Mutating a minibinder against an Smr domain-containing protein

The target, an Smr domain-containing protein from a marine sediment metagenome (possibly just one domain of it): MVKVDLHGLTLADAVSEVDREINHNFIQEIEDRRIEFVTGWGNVLQPGVREYLSEHPLVKEIRADGASLRILLEDL

The starting minibinder, 74 residues long: SIEEQLKQYARLLVEHQRAGRIDLDEETIREKGRRLYERIAEKAGGLTAEELAEKHGVSLEDFIAQIREVLANQ

Structure prediction before any mutation:
């Protein structure tokens, strides 16, 4: 499972990284449809990234796990 | 925005056709568009695809036109 470290980023930069990794998964035919985003425990980054992911039509499931968000991607 | 989501999805579909993974005939484009709109509508609080299109001024036909435009501009 690919891990993407978002801690220390602004929310805007974190969302850009999330979008880039999701698109990369589809473009490169990565068989593992799961991605882990390491957000940390702050009250801005994890809730903001979770909200972005919850609205993303290619995100099937979101699971908060400690200082991370784990997602499962939809089929294209 | 919904328009950006439509554009990004259309580009992903075209990339998959260029790689030989999918054949984007009219029927396939319509099916993919319908599924995408249903997902967006569900995530937008359970709107129907028609309610979503009316609220945002972007229809399934606009999505189909966007895919055709991306294909034409390759």
């Amino acid at each position: 499972m690919v891990k993407v470290d978002l801690h220390g980023l602004t929310l805007a930069d974190a969302v850009s990284e999330v979008d880039r990794e999701i698109n990369h998964n589809f473009i490169q035919e990565i068989e593992d449809r799961r991605i882990e985003f390491v957000t940390g425990w702050g009250n801005v980054l994890q809730p903001g990234v979770r909200e972005y992911l919850s609205e993303h039509p290619l995100v099937k499931e979101i699971r908060a796990d400690g200082a991370s968000l784990r997602i499962l991607l939809e089929d294209l | 925005s919904i328009e950006e989501q439509l554009k990004q999805y259309a580009r992903l579909l075209v990339e998959h056709q260029r790689a030989g993974r999918i054949d984007l005939d009219e029927e396939t484009i319509r099916e993919k568009g319908r599924r995408l709109y249903e997902r967006i509508a569900e995530k937008a609080g359970g709107l129907t695809a028609e309610e979503l299109a009316e609220k945002h001024g972007v229809s399934l036909e606009d999505f189909i036109a966007q895919i055709r435009e991306v294909l034409a501009n390759q």

The target's site combines helical F26 and I27 with loop residues, including nonpolar P57 and L58, acidic E29, E74 and D75, and the C-terminal L76. The binder meets it with helix 1, helix 2 and the loop between them. Below, target residues are always marked as such, and all others are the binder's. Every structure is a prediction, and every effect on binding is computed from those models, not measured.

1. What does L13→A do in helix 1? It is predicted to weaken binding greatly. L13 rests against target L76, whereas the mutant cannot be placed reliably on the target. Alanine probably leaves too little nonpolar bulk, and the starting design remains the current lead.

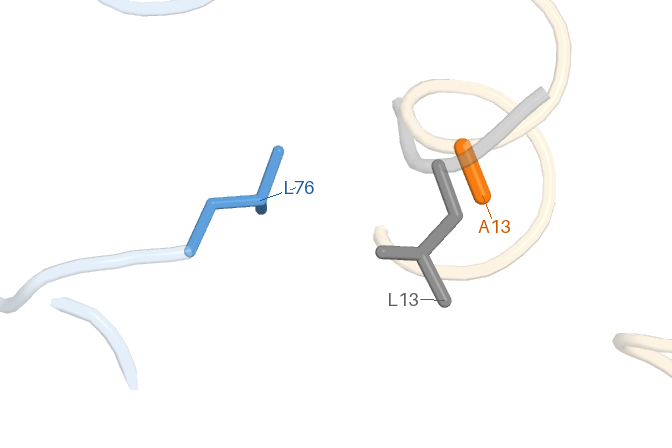
L13→A is overlaid on the earlier pose near target L76, with the old side chain gray, the new one orange and target residues blue. Only one of the repeated predictions is pictured each time, with dashes for its possible hydrogen bonds; the text counts only contacts that most of the models share.

2. How does L36→H fare in helix 2? It outperforms the starting design in silico and becomes the current lead. Leucine touches target P57, while histidine also reaches target L58, perhaps because its flat ring fits this loop better. Nearby, R39 gains a salt bridge to target E74.

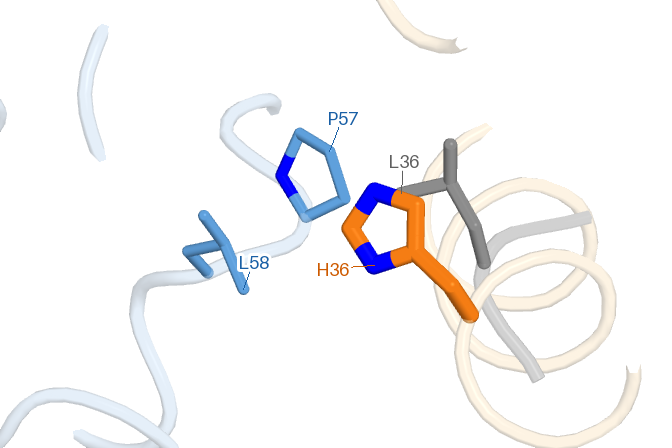
L36→H is shown with target P57 and L58.

3. What follows from R21→P in the loop? Predicted binding weakens sharply. Arginine lies against target E29 and pairs with its charge, but the mutant has no dependable docking. Proline cannot form that pair and may also distort the loop.

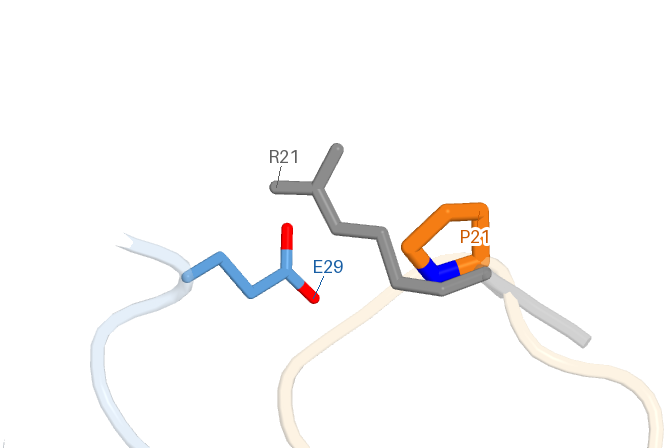
R21→P is shown beside target E29.

4. What is the effect of Y9→T in helix 1? This mutant underperforms badly in silico. The tyrosine ring spans target L58 and L76, and with threonine no convincing complex emerges. A short, branched side chain probably lacks the reach needed here.

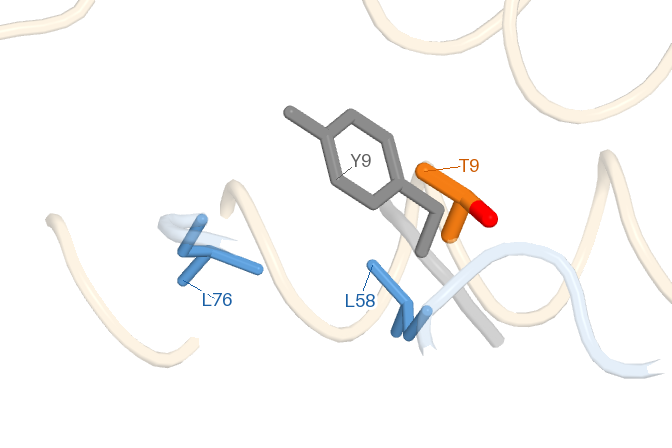
Y9→T is overlaid on the earlier pose with target L58 and L76.

5. How do L12→I, R39→K and I40→E act together? They are predicted to diminish binding greatly, leaving the binder's placement uncertain. In the current lead, L12 on helix 1 meets target F26 and L76, while on helix 2, R39 bonds to target E74 and D75 and I40 covers target P57. A charge against that proline could be costly, but no single mutation can be blamed.

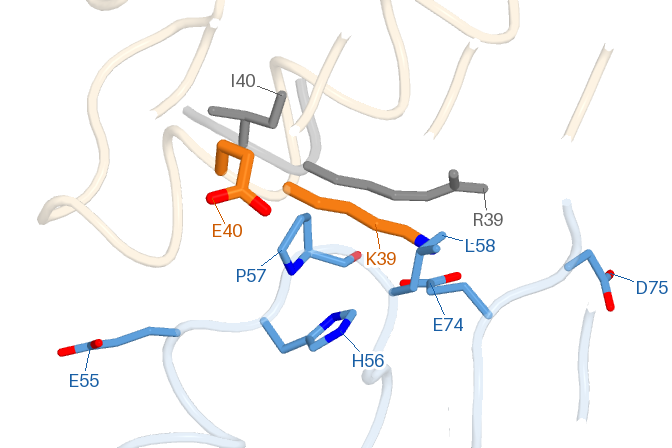
R39→K and I40→E are overlaid on the earlier pose near target P57, E74 and D75.

6. What about Y9→F, L12→M and R21→L? The combination falls far below the current lead in silico. F9 keeps target L76 but loses target L58, which M12 picks up, and L21 touches target E29 without a salt bridge. Elsewhere, H16 gains packing against target F26 and K43 loses it against target H56. The losses may outweigh the gains, though their shares are unknown.

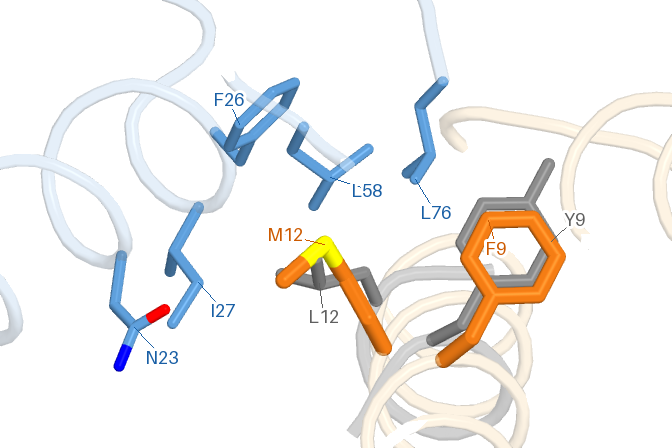
L12→M and Y9→F are shown among target N23, F26, I27, L58 and L76.

7. What happens with R21→K? It is predicted to weaken binding. Lysine keeps both the packing and the salt bridge with target E29, so the contacts do not explain the decline.

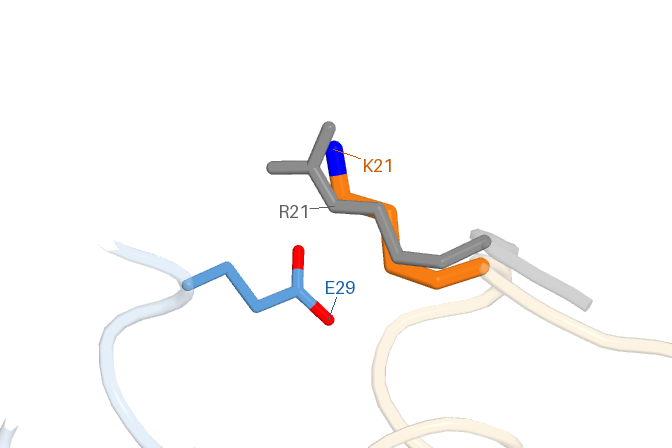
R21→K is shown beside target E29.

8. How does R39→A compare? It is predicted to diminish binding severely. Arginine lies along target P57, pairs with target E74 and hydrogen-bonds to the backbone of target D75. Alanine's side chain can make neither polar link, which plausibly explains why the mutant finds no reliable position.

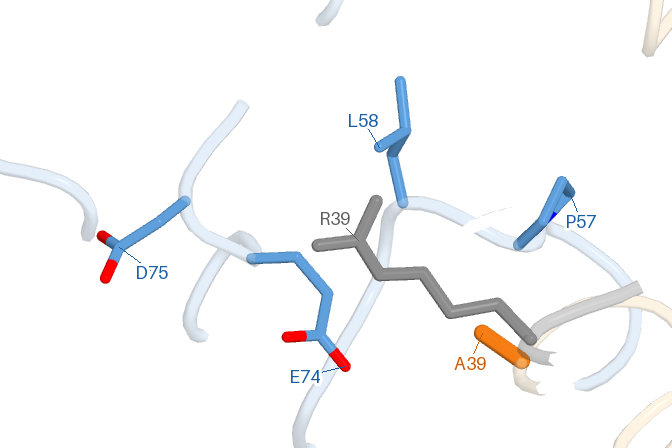
R39→A is overlaid on the earlier pose with target P57, L58, E74 and D75.

9. What does L13→F do? It underperforms by a wide margin in silico. Leucine's contact with target L76 gives way to an uncertain complex. Since both alanine and phenylalanine fare poorly, this position seems to need a particular size and shape.

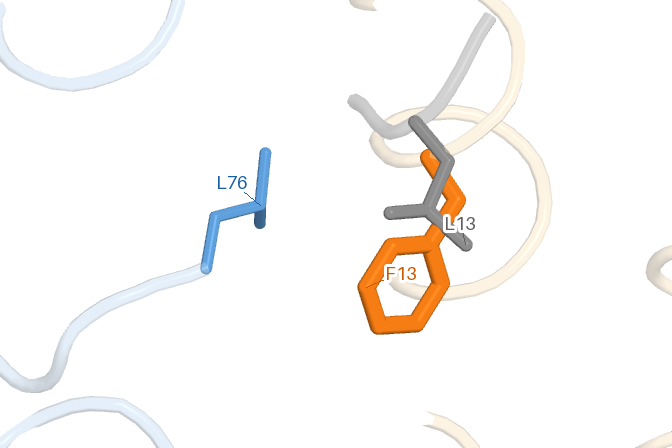
L13→F is overlaid on the earlier pose beside target L76.

10. What comes of H16→R in helix 1? It is predicted to strengthen binding and joins H36 in the current lead. Arginine keeps histidine's hydrogen bond to the backbone of target F26, adds packing against target F26 and I27, and forms a salt bridge with target E29. Its long stem and charged tip appear to suit a nonpolar patch with an acidic edge. Meanwhile, Y9, L12 and L13 leave target L76, L12 reaches target N23, E15 meets target I27, and R21 hydrogen-bonds to target Q28.

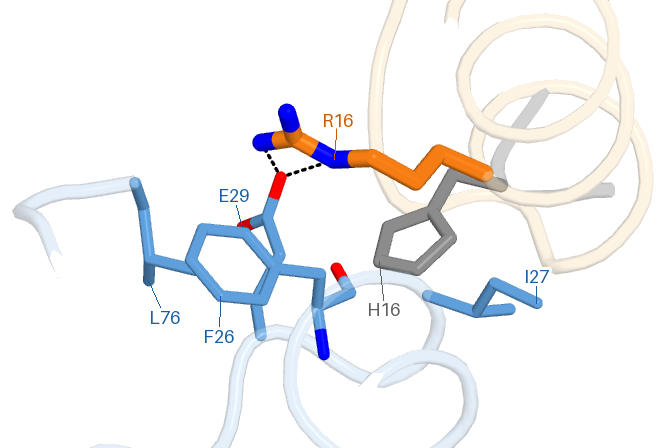
H16→R is shown with target F26, I27, E29 and L76, the old binder overlaid on the new pose.

11. How do Y9→H, E15→R and R21→M fare together? They are predicted to boost binding, and all three enter the current lead. Where Y9 only grazes target L58, H9 sits against target P57 and L58. R15 on helix 1 still touches target I27, and M21 stays against target Q28 and E29 without arginine's hydrogen bond. L13 now reaches target F26, R16 takes over from K32 in hydrogen-bonding to the backbone of target L76, and H36 leaves target P57 and L58. The credit belongs to the set as a whole.

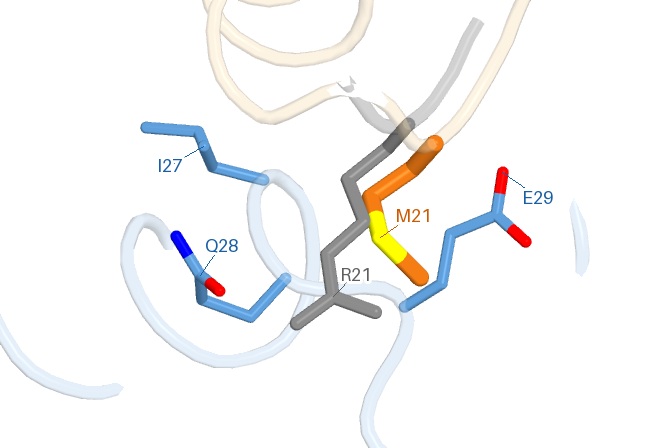
R21→M is shown with target I27, Q28 and E29.

12. What is the effect of H9→F? Modelled binding weakens greatly. Phenylalanine keeps target L58 but trades target P57 for target L76, and the binder shifts. L13 loses target F26, while R16 loses its salt bridge to target E29 and its hydrogen bond to target L76. The larger, less polar ring may push helix 1 out of alignment.

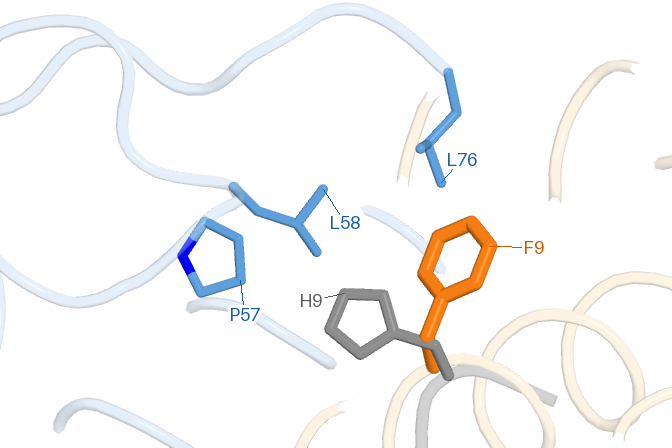
H9→F is shown with target P57, L58 and L76.

13. How does Q8→N fare in helix 1? Predicted binding is essentially unchanged, and the current lead keeps Q8. Glutamine only brushes target N23 and asparagine makes no lasting contact, so little seems to be at stake. K43 gains contact with target E55 without evident benefit.

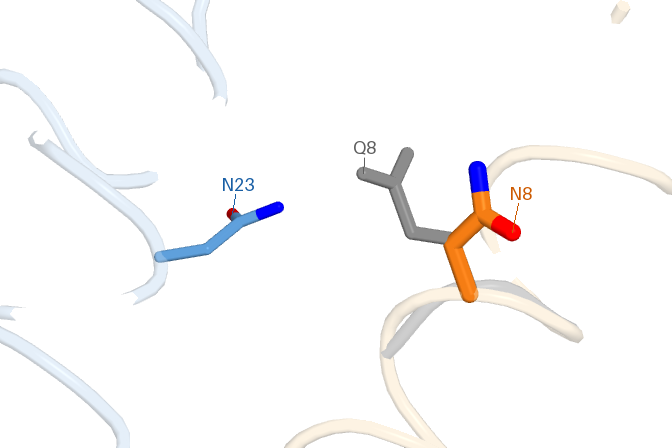
Q8→N is shown near target N23.

14. What follows from R16→P? The mutant underperforms heavily in silico. Arginine ties together target F26, I27, E29 and L76, whereas proline yields no trustworthy complex. Proline lacks arginine's bonding groups and may also disrupt helix 1.

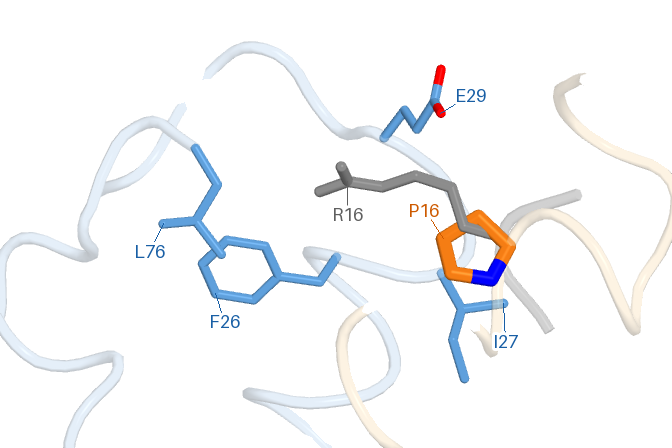
R16→P is shown with target F26, I27, E29 and L76.

15. What does R16→A do? It too is predicted to weaken binding greatly, again with no reliable placement. Alanine suits helices, so losing arginine's hydrogen bonds, packing and salt bridge appears sufficient to cause the decline.

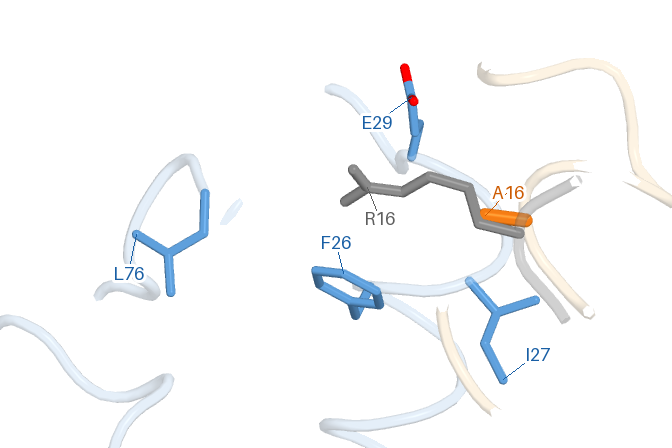
R16→A is overlaid on the earlier pose with target F26, I27, E29 and L76.

16. What happens when R16→A comes with I29→L and R35→K in helix 2? The set is predicted to diminish binding sharply. In a shifted complex, A16 touches target F26 and L76 but makes none of arginine's polar links. Position 29 has no lasting target contact either way. R35's hydrogen bond to the backbone of target D75 gives way to a K35 salt bridge with that residue and a hydrogen bond to the backbone of target L76. H9 also loses target L58, and L12 leaves target N23 and I27. Given the previous mutant, losing R16 is the likeliest cause.

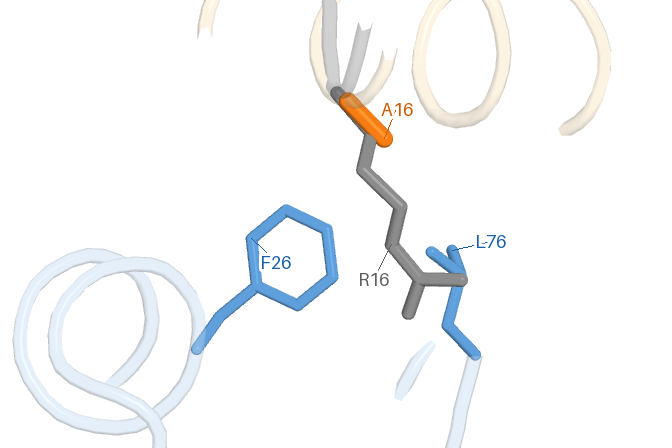
R16→A is shown with target F26 and L76, the old binder overlaid on the new pose.

17. How does A19→F compare in helix 1? It greatly underperforms the current lead in silico. Alanine skims target I27 and Q28, while phenylalanine rests on target I27 and K32 regains its hydrogen bond to the backbone of target L76. These added contacts leave the decline unexplained.

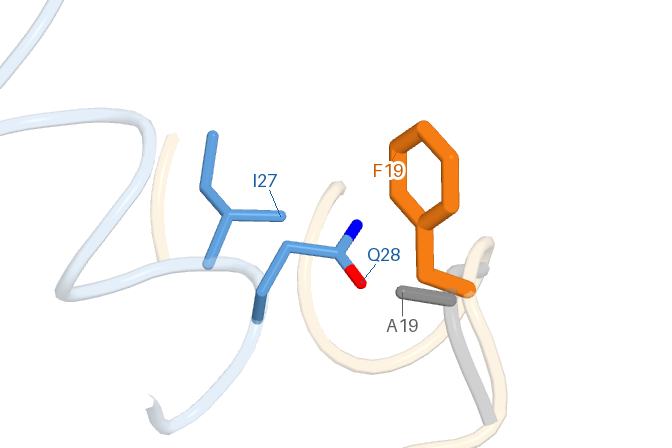
A19→F is shown with target I27 and Q28.

The best design overall is mutant 11, which carries Y9→H, E15→R, H16→R, R21→M and L36→H. It far outperforms the starting design in silico, and its interface is modelled with confidence.

Its sequence: SIEEQLKQHARLLVRRQRAGMIDLDEETIREKGRRHYERIAEKAGGLTAEELAEKHGVSLEDFIAQIREVLANQ

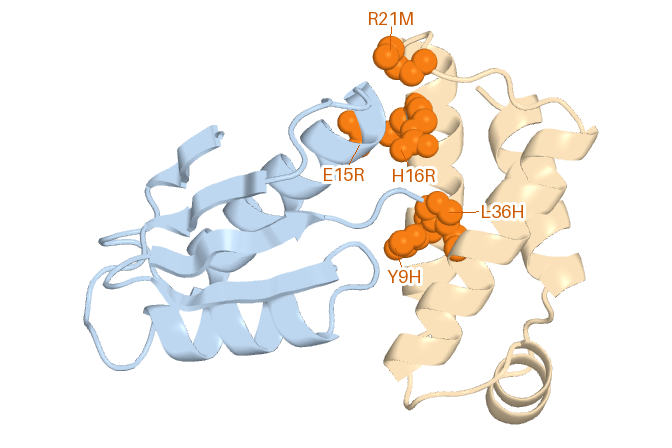
The final complex is shown with the target pale blue, the binder pale orange and the side chains that differ from the start as orange spheres.

On helix 1, the predictions favor arginine at 16, which reaches target E29 and the backbones of target F26 and L76, despite the like charge of target R33 nearby. Around it, they favor leucines at 12 and 13 against target F26, although only position 13 is tested alone. At 9, histidine against target P57 and L58 is preferred to phenylalanine. R15 and the loop's M21 are supported only as part of a set, but they suggest that position 21 need not be charged once R16 pairs with target E29.

On helix 2, the predictions favor histidine over leucine at 36, which ends up against target F26 and L76. They also favor arginine at 39, paired with target E74 and, in the final model, hydrogen-bonded to the backbones of target P57 and V59. I40 and K43 cover target P57, and K32 and R35 flank target L76, though their individual worth is untested.

The predictions argue against alanine at 16 or 39, proline at 16 or 21, a much smaller or larger residue at 13, threonine or phenylalanine at 9, and a bulky ring at 19. Overall, they favor closely fitted side chains on the target's nonpolar surface, with long arginines reaching its acidic edges and exposed backbone.